The target was a type I restriction enzyme HsdR N-terminal domain-containing protein from Bacteroidota.

Target sequence: MDMKSFSDYQFRFRQKDGKRWIFDRFRKKYVILTPEEWVRQNFLTWLTVEKGYPVSLLRVESNLMLGKSMWRFDAVFFRKDGSPAVIIECKAPDVPIGKESFEQIARYNQMLKADYVIATNGERHYCCKMDYRSRSWVFLQDIPDWKAISESVSD

Starting minibinder: MLEELSLEELKQLAEKLAKAFAAGQKGPYKIAVITKDSATLLIATREEAEEIYEEALEEIRRKEQ

The two are predicted to dock like this:
Amino acid sequence: MDMKSFSDYQFRFRQKDGKRWIFDRFRKKYVILTPEEWVRQNFLTWLTVEKGYPVSLLRVESNLMLGKSMWRFDAVFFRKDGSPAVIIECKAPDVPIGKESFEQIARYNQMLKADYVIATNGERHYCCKMDYRSRSWVFLQDIPDWKAISESVSD
Amino acid sequence: MLEELSLEELKQLAEKLAKAFAAGQKGPYKIAVITKDSATLLIATREEAEEIYEEALEEIRRKEQ
């Protein structure tokens, strides 16, 4: 799957306590700049700027409580009715992304029933549309525009 | 674990659980708490949800002190 580029999105940086920080425009605060955070900021910005994903429906570092166990996703885009539409996992550039990366997400998603799952390390991007009838997923050639996602019906 | 949730998230979680209990919902509960800055999704049995409700009330009390 091809993403056009991580264009220069005019990110804001700051040096503090011997570390570099990046302004997270979604959480509205500076966070420590790591390789994974760099991927997250670029990828989410690309989705919102180039693919029409609405910032107002995005939540970074979302919590999932399965009973008394708590799990955290890197980001989720919600539908207006509050159901999850797209679950996103970001990894540092040197972390490989493959089918195994989706198996863990797929187990959680059986409960969440998000329509799409995206995994990226900035070099490779994978997008799956979930098929709950067959309990399988279909890898898409491209990441869909938000219009296509917002017109879909969640289960 | 609820210590990681903001006061706003905790209050909304407790409110939504209380409404679900009052409506006679038997579970499993699927609750979404979405604030300006965060989201928490809960999936729980009735028994788990009741425990989480009480823990949320205790954490609210702690954070308001």

All structures and binding effects described here came from computational prediction, not from laboratory measurement.

Round 1 changed the binder's Leu5 to Ala, Ile34 to Thr, Asp37 to Tyr and Leu41 to Trp. The variant was predicted to perform worse than its parent, the starting design, and could not be placed reliably on the target. In the parent, Leu5 had rested on target Met70, Ile34 on target Arg59 and Phe78, and Leu41 on target Phe78, Pro84 and Leu112. Lost hydrophobic contact or crowding by tryptophan may have contributed, but no edit was isolated.

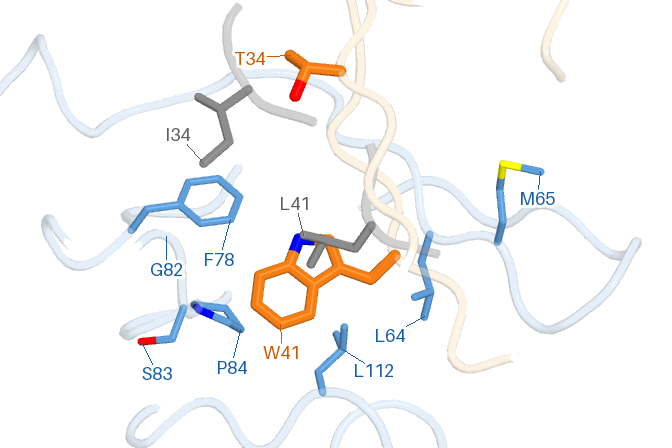
Leu41 to Trp and Ile34 to Thr overlaid on the parent's pose, with old side chains gray, new ones orange, and target residues including Phe78, Pro84 and Leu112 blue. Here and below, any dashes link polar atoms that lie close in one sampled model; the text follows the consensus of the predictions, so the two can differ.

With Thr35 to Tyr, Lys36 to Tyr, Ile43 to Met and Glu48 to Leu in round 2, recognition of the target was expected to deteriorate. The parent's Thr35 had made a backbone hydrogen bond to target Arg59, its Ile43 had lain against target Leu66, Met111 and Leu112, and its Glu48 against target Gly67. No dependable pose emerged to show which edit mattered.

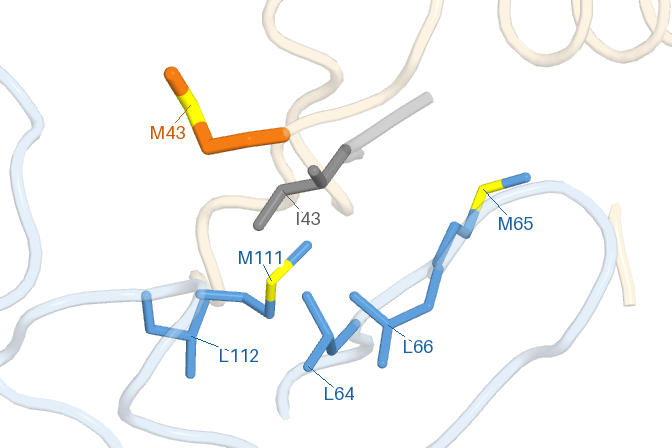
Ile43 to Met overlaid on the parent's pose, near target Leu66, Met111 and Leu112.

Round 3 tried Ile43 to Tyr alone, and the predicted verdict was an impaired binder. Ile43, in the binder's second strand, had paired its backbone with target Met65 and Gly67. The larger ring perhaps fitted poorly in this particular parent, though the variant's placement was too uncertain to tell.

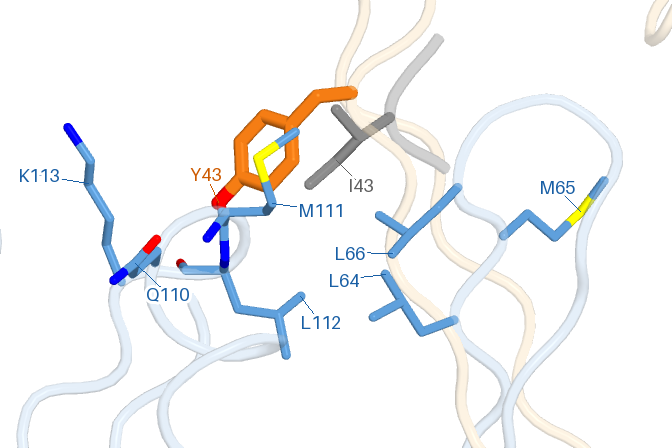
Ile43 to Tyr overlaid on the parent's pose, near target Leu64, Leu66 and Met111.

For Thr40 to Lys in round 4, the prediction was likely worse binding. The binder's Thr40, on the same strand, had hydrogen-bonded to target Asn63 and touched target Met65. A long, charged side chain may have been a poor neighbour for the methionine, but there was no trustworthy pose to check.

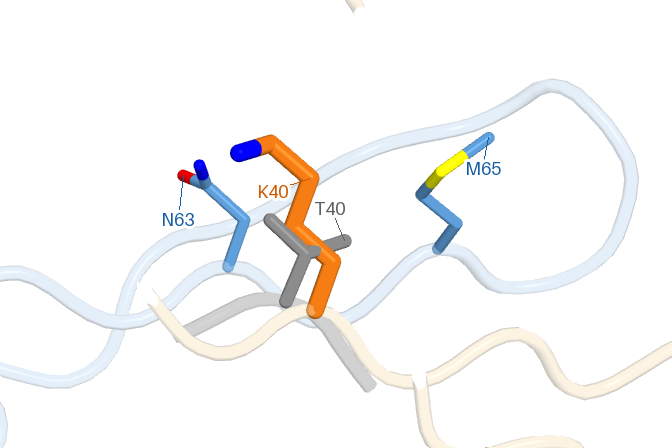
Thr40 to Lys beside target Asn63 and Met65.

Round 5 combined Lys36 to Pro, Asp37 to Thr, Thr40 to Leu and Leu41 to Phe, producing tighter predicted binding than the parent. Binder loop positions 36 and 37 had only grazed target Arg59. Now Pro36 made a backbone hydrogen bond to it, while Thr37 met target Arg27 and paired backbones with target Val60. On the binder's strand, Leu40 gave up the hydrogen bond to target Asn63 but still lay against it and Met65. Phe41 kept its backbone pairing and its contact with target Phe78 and Leu112, left Pro84, and reached Leu64 and Phe73. Longer backbone pairing and a better-filled hydrophobic patch were both plausible causes. All four edits passed into the new parent.

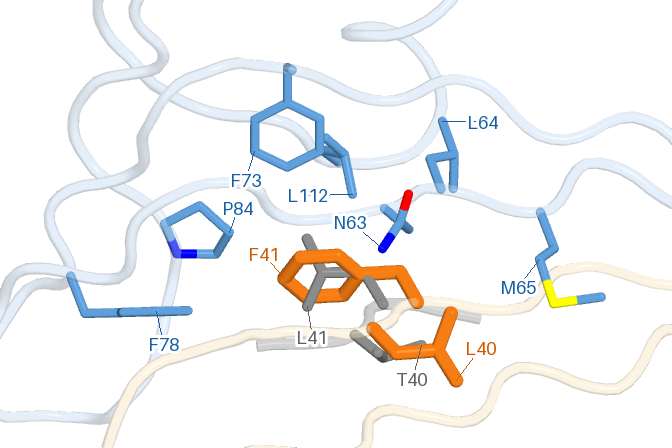
Leu41 to Phe and Thr40 to Leu among target Asn63, Leu64, Met65, Phe73 and Phe78.

In round 6, the Leu5 to Phe variant was predicted to perform worse than the parent. This residue in the binder's N-terminal loop kept its contact with target Met70 and added target Asn63. An aromatic ring may have gained little beside that polar amide, although the contacts did not explain the decline.

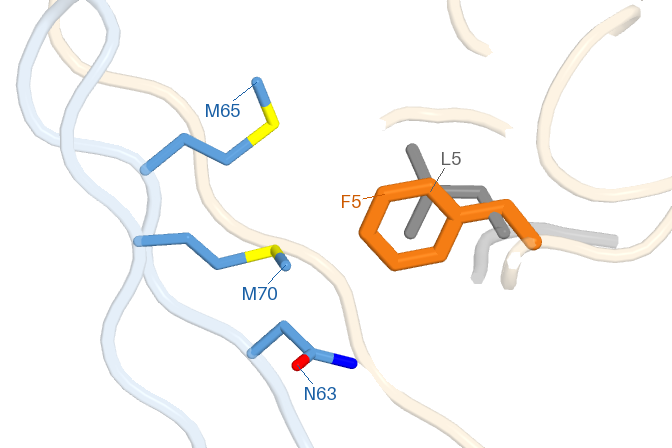
Leu5 to Phe beside target Asn63, Met65 and Met70.

When round 7 changed Leu2 to Gly and Glu55 to Leu, predicted recognition deteriorated sharply. The binder's Leu2 had covered target Met65, and its Glu55, in the second helix, had formed a salt bridge with target Lys68. Glycine offered no side chain and leucine no charge, so either loss could have mattered. The variant had no well-defined position on the target.

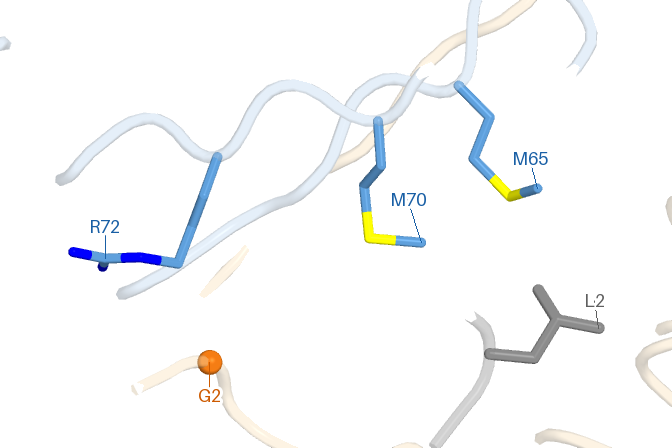
Leu2 to Gly overlaid on the parent's pose, near target Met65, Met70 and Arg72.

Round 8 returned to Ile43 to Tyr, and the computed verdict was an improved binder. Tyr43 kept the backbone pairing with target Met65 and Gly67 and the contact with target Met111, but lost target Leu66, so the contacts offered no clear reason for the gain. Since the same edit had hurt the starting design, the round 5 edits probably changed how the ring was accommodated. Tyr43 was carried forward.

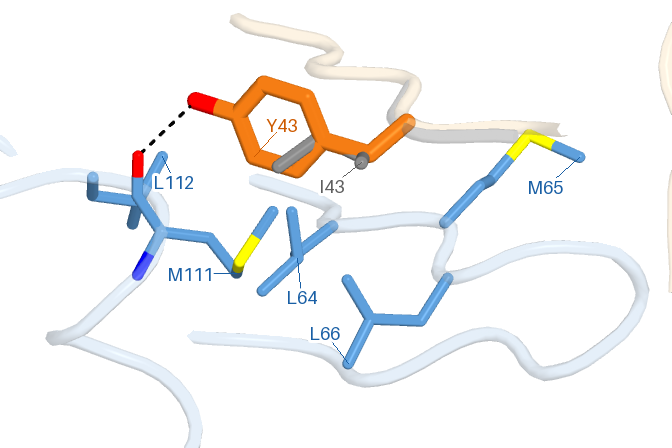
Ile43 to Tyr with target Leu64, Leu66, Met111 and Leu112.

The short version for round 9, Pro28 to Glu, was better predicted binding. Neither residue at this binder loop position touched the target consistently, but the binder's Ala39 gained a backbone hydrogen bond to target Ser62. Replacing a rigid proline may have let the binder settle differently. Glu28 joined the parent.

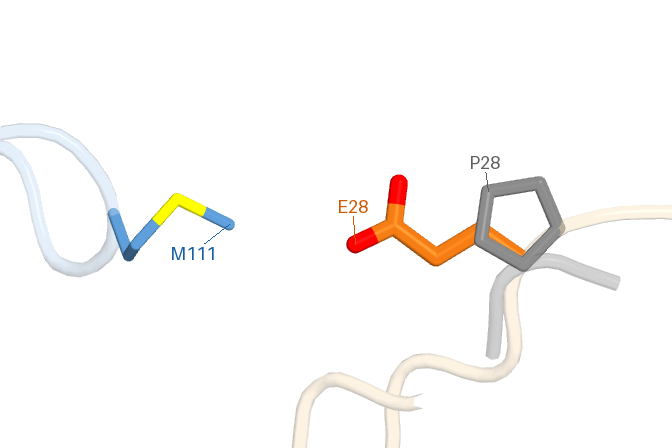
Pro28 to Glu, shown with target Met111.

In round 10, Phe41 to Leu and Tyr43 to Val produced much looser modelled binding. Leu41 no longer reached target Leu64 or Phe73. In this parent's model, Tyr43 lay against target Leu64, Leu66 and Met111 and hydrogen-bonded to the Met111 backbone, whereas valine lost Leu64 and that bond. Both edited positions kept their backbone pairing, although binder Thr37 came unpaired from target Val60. The smaller side chains probably left the hydrophobic patch underfilled.

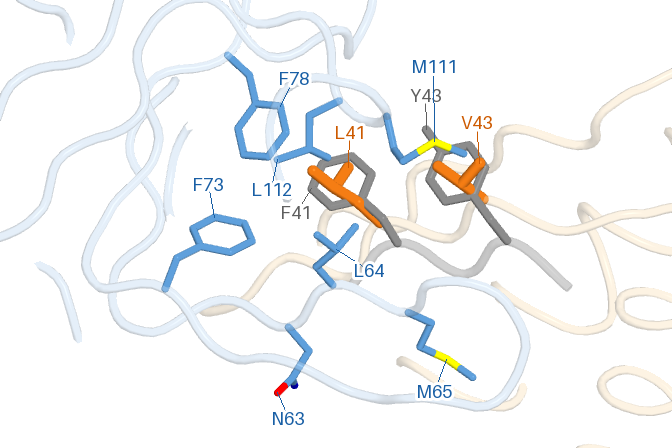
Phe41 to Leu and Tyr43 to Val among target Leu64, Phe73, Phe78 and Met111.

Round 11 repeated Leu5 to Phe, and the variant was again predicted to perform worse than its parent. The ring added target Asn63 to the existing Met70 contact, while binder Ala39 lost its backbone hydrogen bond to target Ser62. The extra bulk may have disturbed the neighbouring strands.

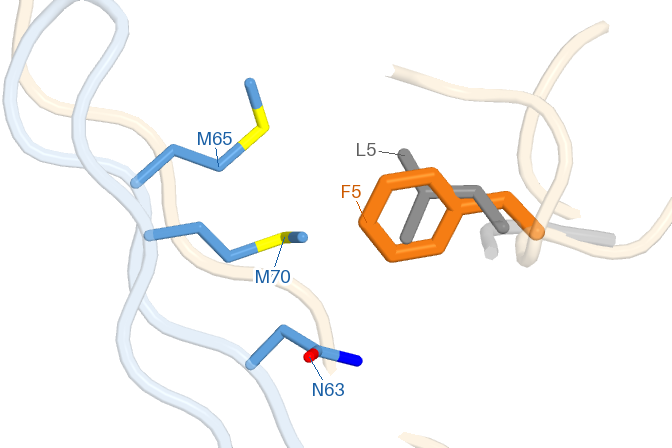
Leu5 to Phe with target Asn63, Met65 and Met70.

With Pro36 to Trp and Ser38 to Val in round 12, recognition was expected to deteriorate greatly. The parent's Pro36 had made a backbone hydrogen bond to target Arg59, and its Ser38 had skimmed target Arg59 through Ser62. A bulky ring and a branched side chain might have distorted this loop, but the complex was too uncertain to show it.

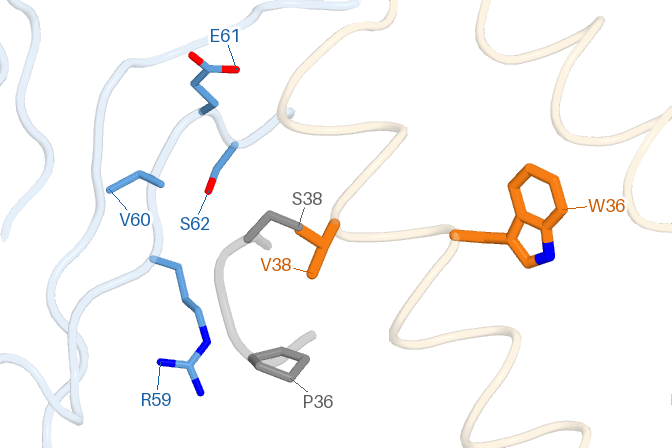
Ser38 to Val and Pro36 to Trp overlaid on the parent's pose, along target Arg59 through Ser62.

Round 13 made the single edit Ser38 to Gly, and the predicted verdict was a severely impaired binder. Position 38 brushed the same target residues as before, but its binder neighbours suffered. Pro36 lost its backbone bond to target Arg59, Thr37 its pairing with target Val60, and Ala39 its contact with target Phe78. Glycine's flexibility probably loosened a loop that serine had helped hold in shape.

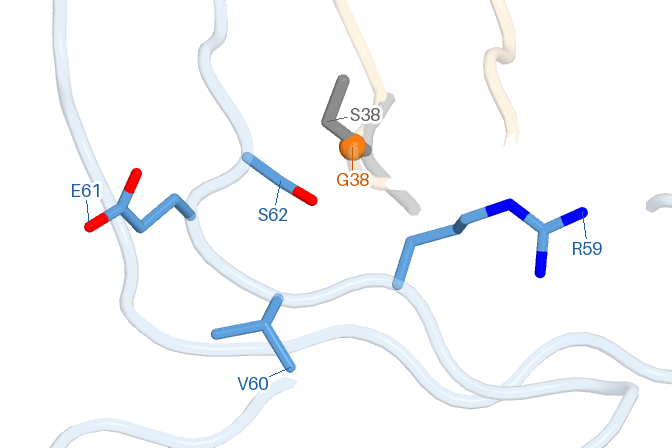
Ser38 to Gly along target Arg59, Val60, Glu61 and Ser62.

For Ala32 to Ile and Pro36 to Lys in round 14, the prediction was likely better binding. Position 32, in the binder's first strand, had no lasting target contact before or after. Lys36 restored the starting residue and exchanged the backbone bond to target Arg59 for a faint touch. These contacts did not explain the gain, though isoleucine, which favours strands, might have steadied the fold. Both edits were kept.

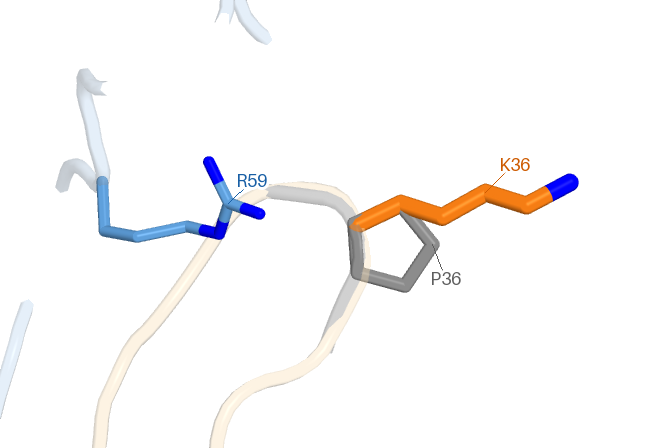
Pro36 to Lys beside target Arg59.

In round 15, Tyr43 to His produced far looser predicted binding than the parent. Histidine retained the backbone pairing and the contacts with target Leu66 and Met111, but lost target Leu64 and the hydrogen bond to the Met111 backbone. The shorter, more polar ring apparently lacked tyrosine's reach, and a salt bridge gained between binder Glu4 and target Arg72 did not compensate.

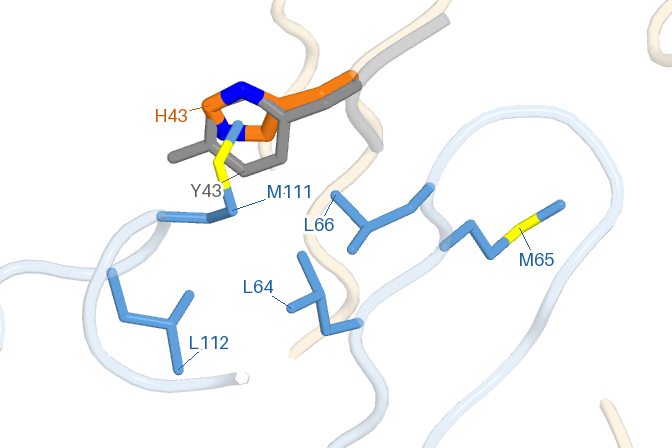
Tyr43 to His among target Leu64, Leu66 and Met111.

The Ala44 to Ser variant of round 16 was predicted to perform on par with the parent. Either residue on the binder's second strand only grazed target Gly67, so the added hydroxyl seemed to have little to engage. The parent stayed unchanged.

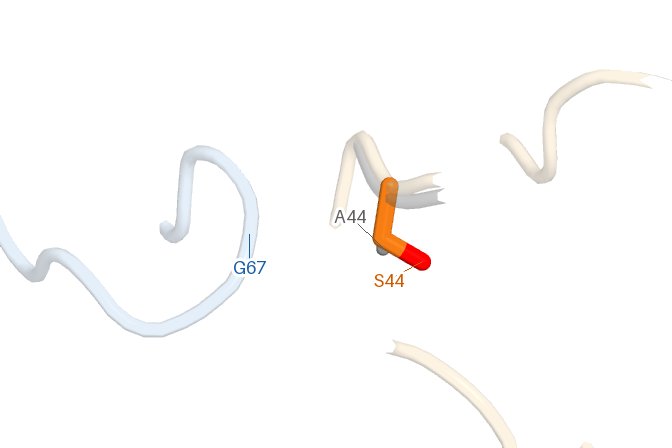
Ala44 to Ser beside target Gly67.

With Glu9 to Gln in round 17, recognition was expected to continue about unaltered. This position in the binder's first helix made only marginal contact with target Asn63, with or without its charge. Binder Ala39 lost its bond to target Ser62, suggesting that this bond was not decisive by itself. The edit was not kept.

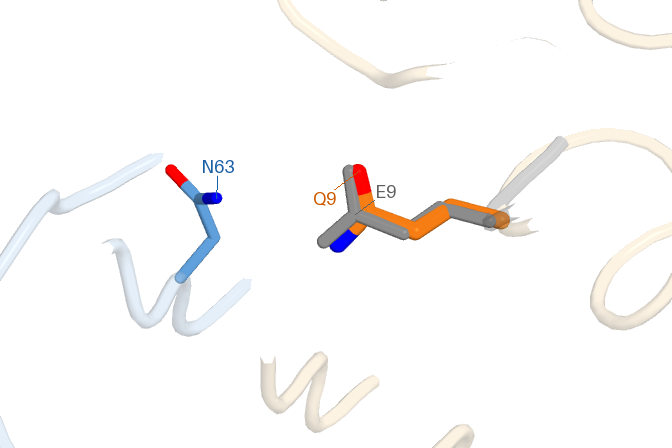
Glu9 to Gln beside target Asn63.

Round 18 paired Leu5 to Phe with Tyr43 to Ile, and the computed verdict was a greatly impaired binder. Phe5 touched target Asn63 and Met65 as well as Met70. Ile43 kept tyrosine's hydrophobic partners and backbone pairing, but had no hydroxyl to offer the backbone of target Met111. Binder Ala39 lost its bond to target Ser62, while binder Glu4 gained a salt bridge to target Arg72. The missing hydroxyl plausibly mattered, but Phe5 had been unfavourable alone, so the blame could not be divided.

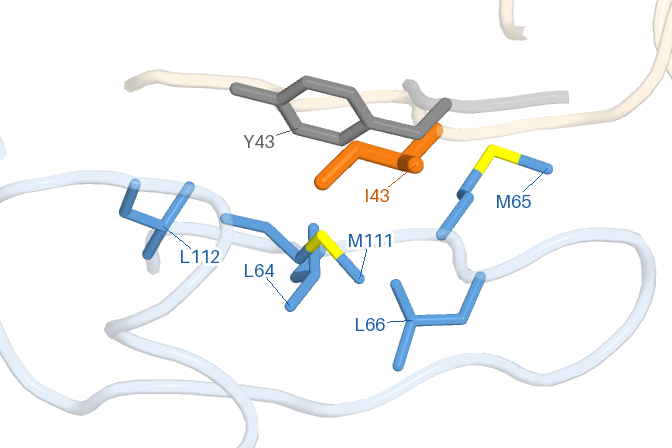
Tyr43 to Ile among target Leu64, Leu66 and Met111.

The best design came from round 14 and was predicted to bind far better than the start, with a confidently modelled interface. It carried Pro28 to Glu, Ala32 to Ile, Asp37 to Thr, Thr40 to Leu, Leu41 to Phe and Ile43 to Tyr.

Final sequence: MLEELSLEELKQLAEKLAKAFAAGQKGEYKIIVITKTSALFLYATREEAEEIYEEALEEIRRKEQ

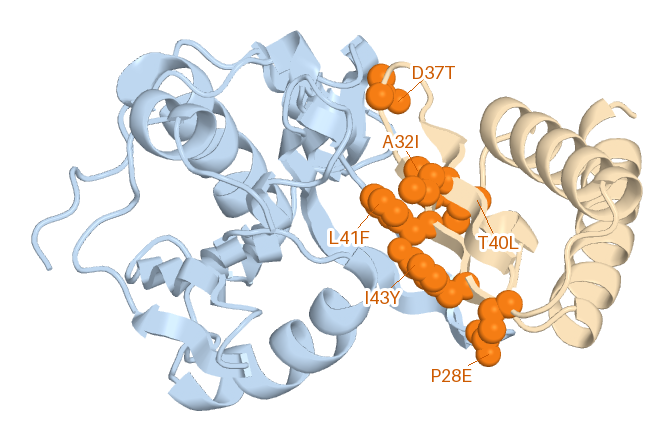
The final complex, with the target pale blue, the binder pale orange, and side chains that differ from the start as orange spheres.

Overall, the predictions favoured a binder strand whose positions 39, 41 and 43 paired backbones with target Asn63, Met65 and Gly67, extended by binder Thr37 against target Val60. They preferred aromatic side chains on that strand: Phe41 for the patch around target Leu64, Phe73 and Phe78, and Tyr43 for both the side chain and backbone of target Met111. The tyrosine helped only once the round 5 edits were present. Around this core, the best model kept binder Ile34 on target Arg59 and Phe78, hydrophobic binder Leu2, Leu40, Leu42 and Ile52 around target Met65, and acidic binder Glu51 and Glu55 beside target Lys68.

The predictions also favoured binder residues with little or no direct contact, namely Ser38, Glu28, and Ile32 together with Lys36. They disfavoured glycine at binder position 38, phenylalanine at 5, lysine at 40, the joint loss of Leu2 and Glu55, and every tested exchange of Tyr43, with or without Phe41, for smaller side chains.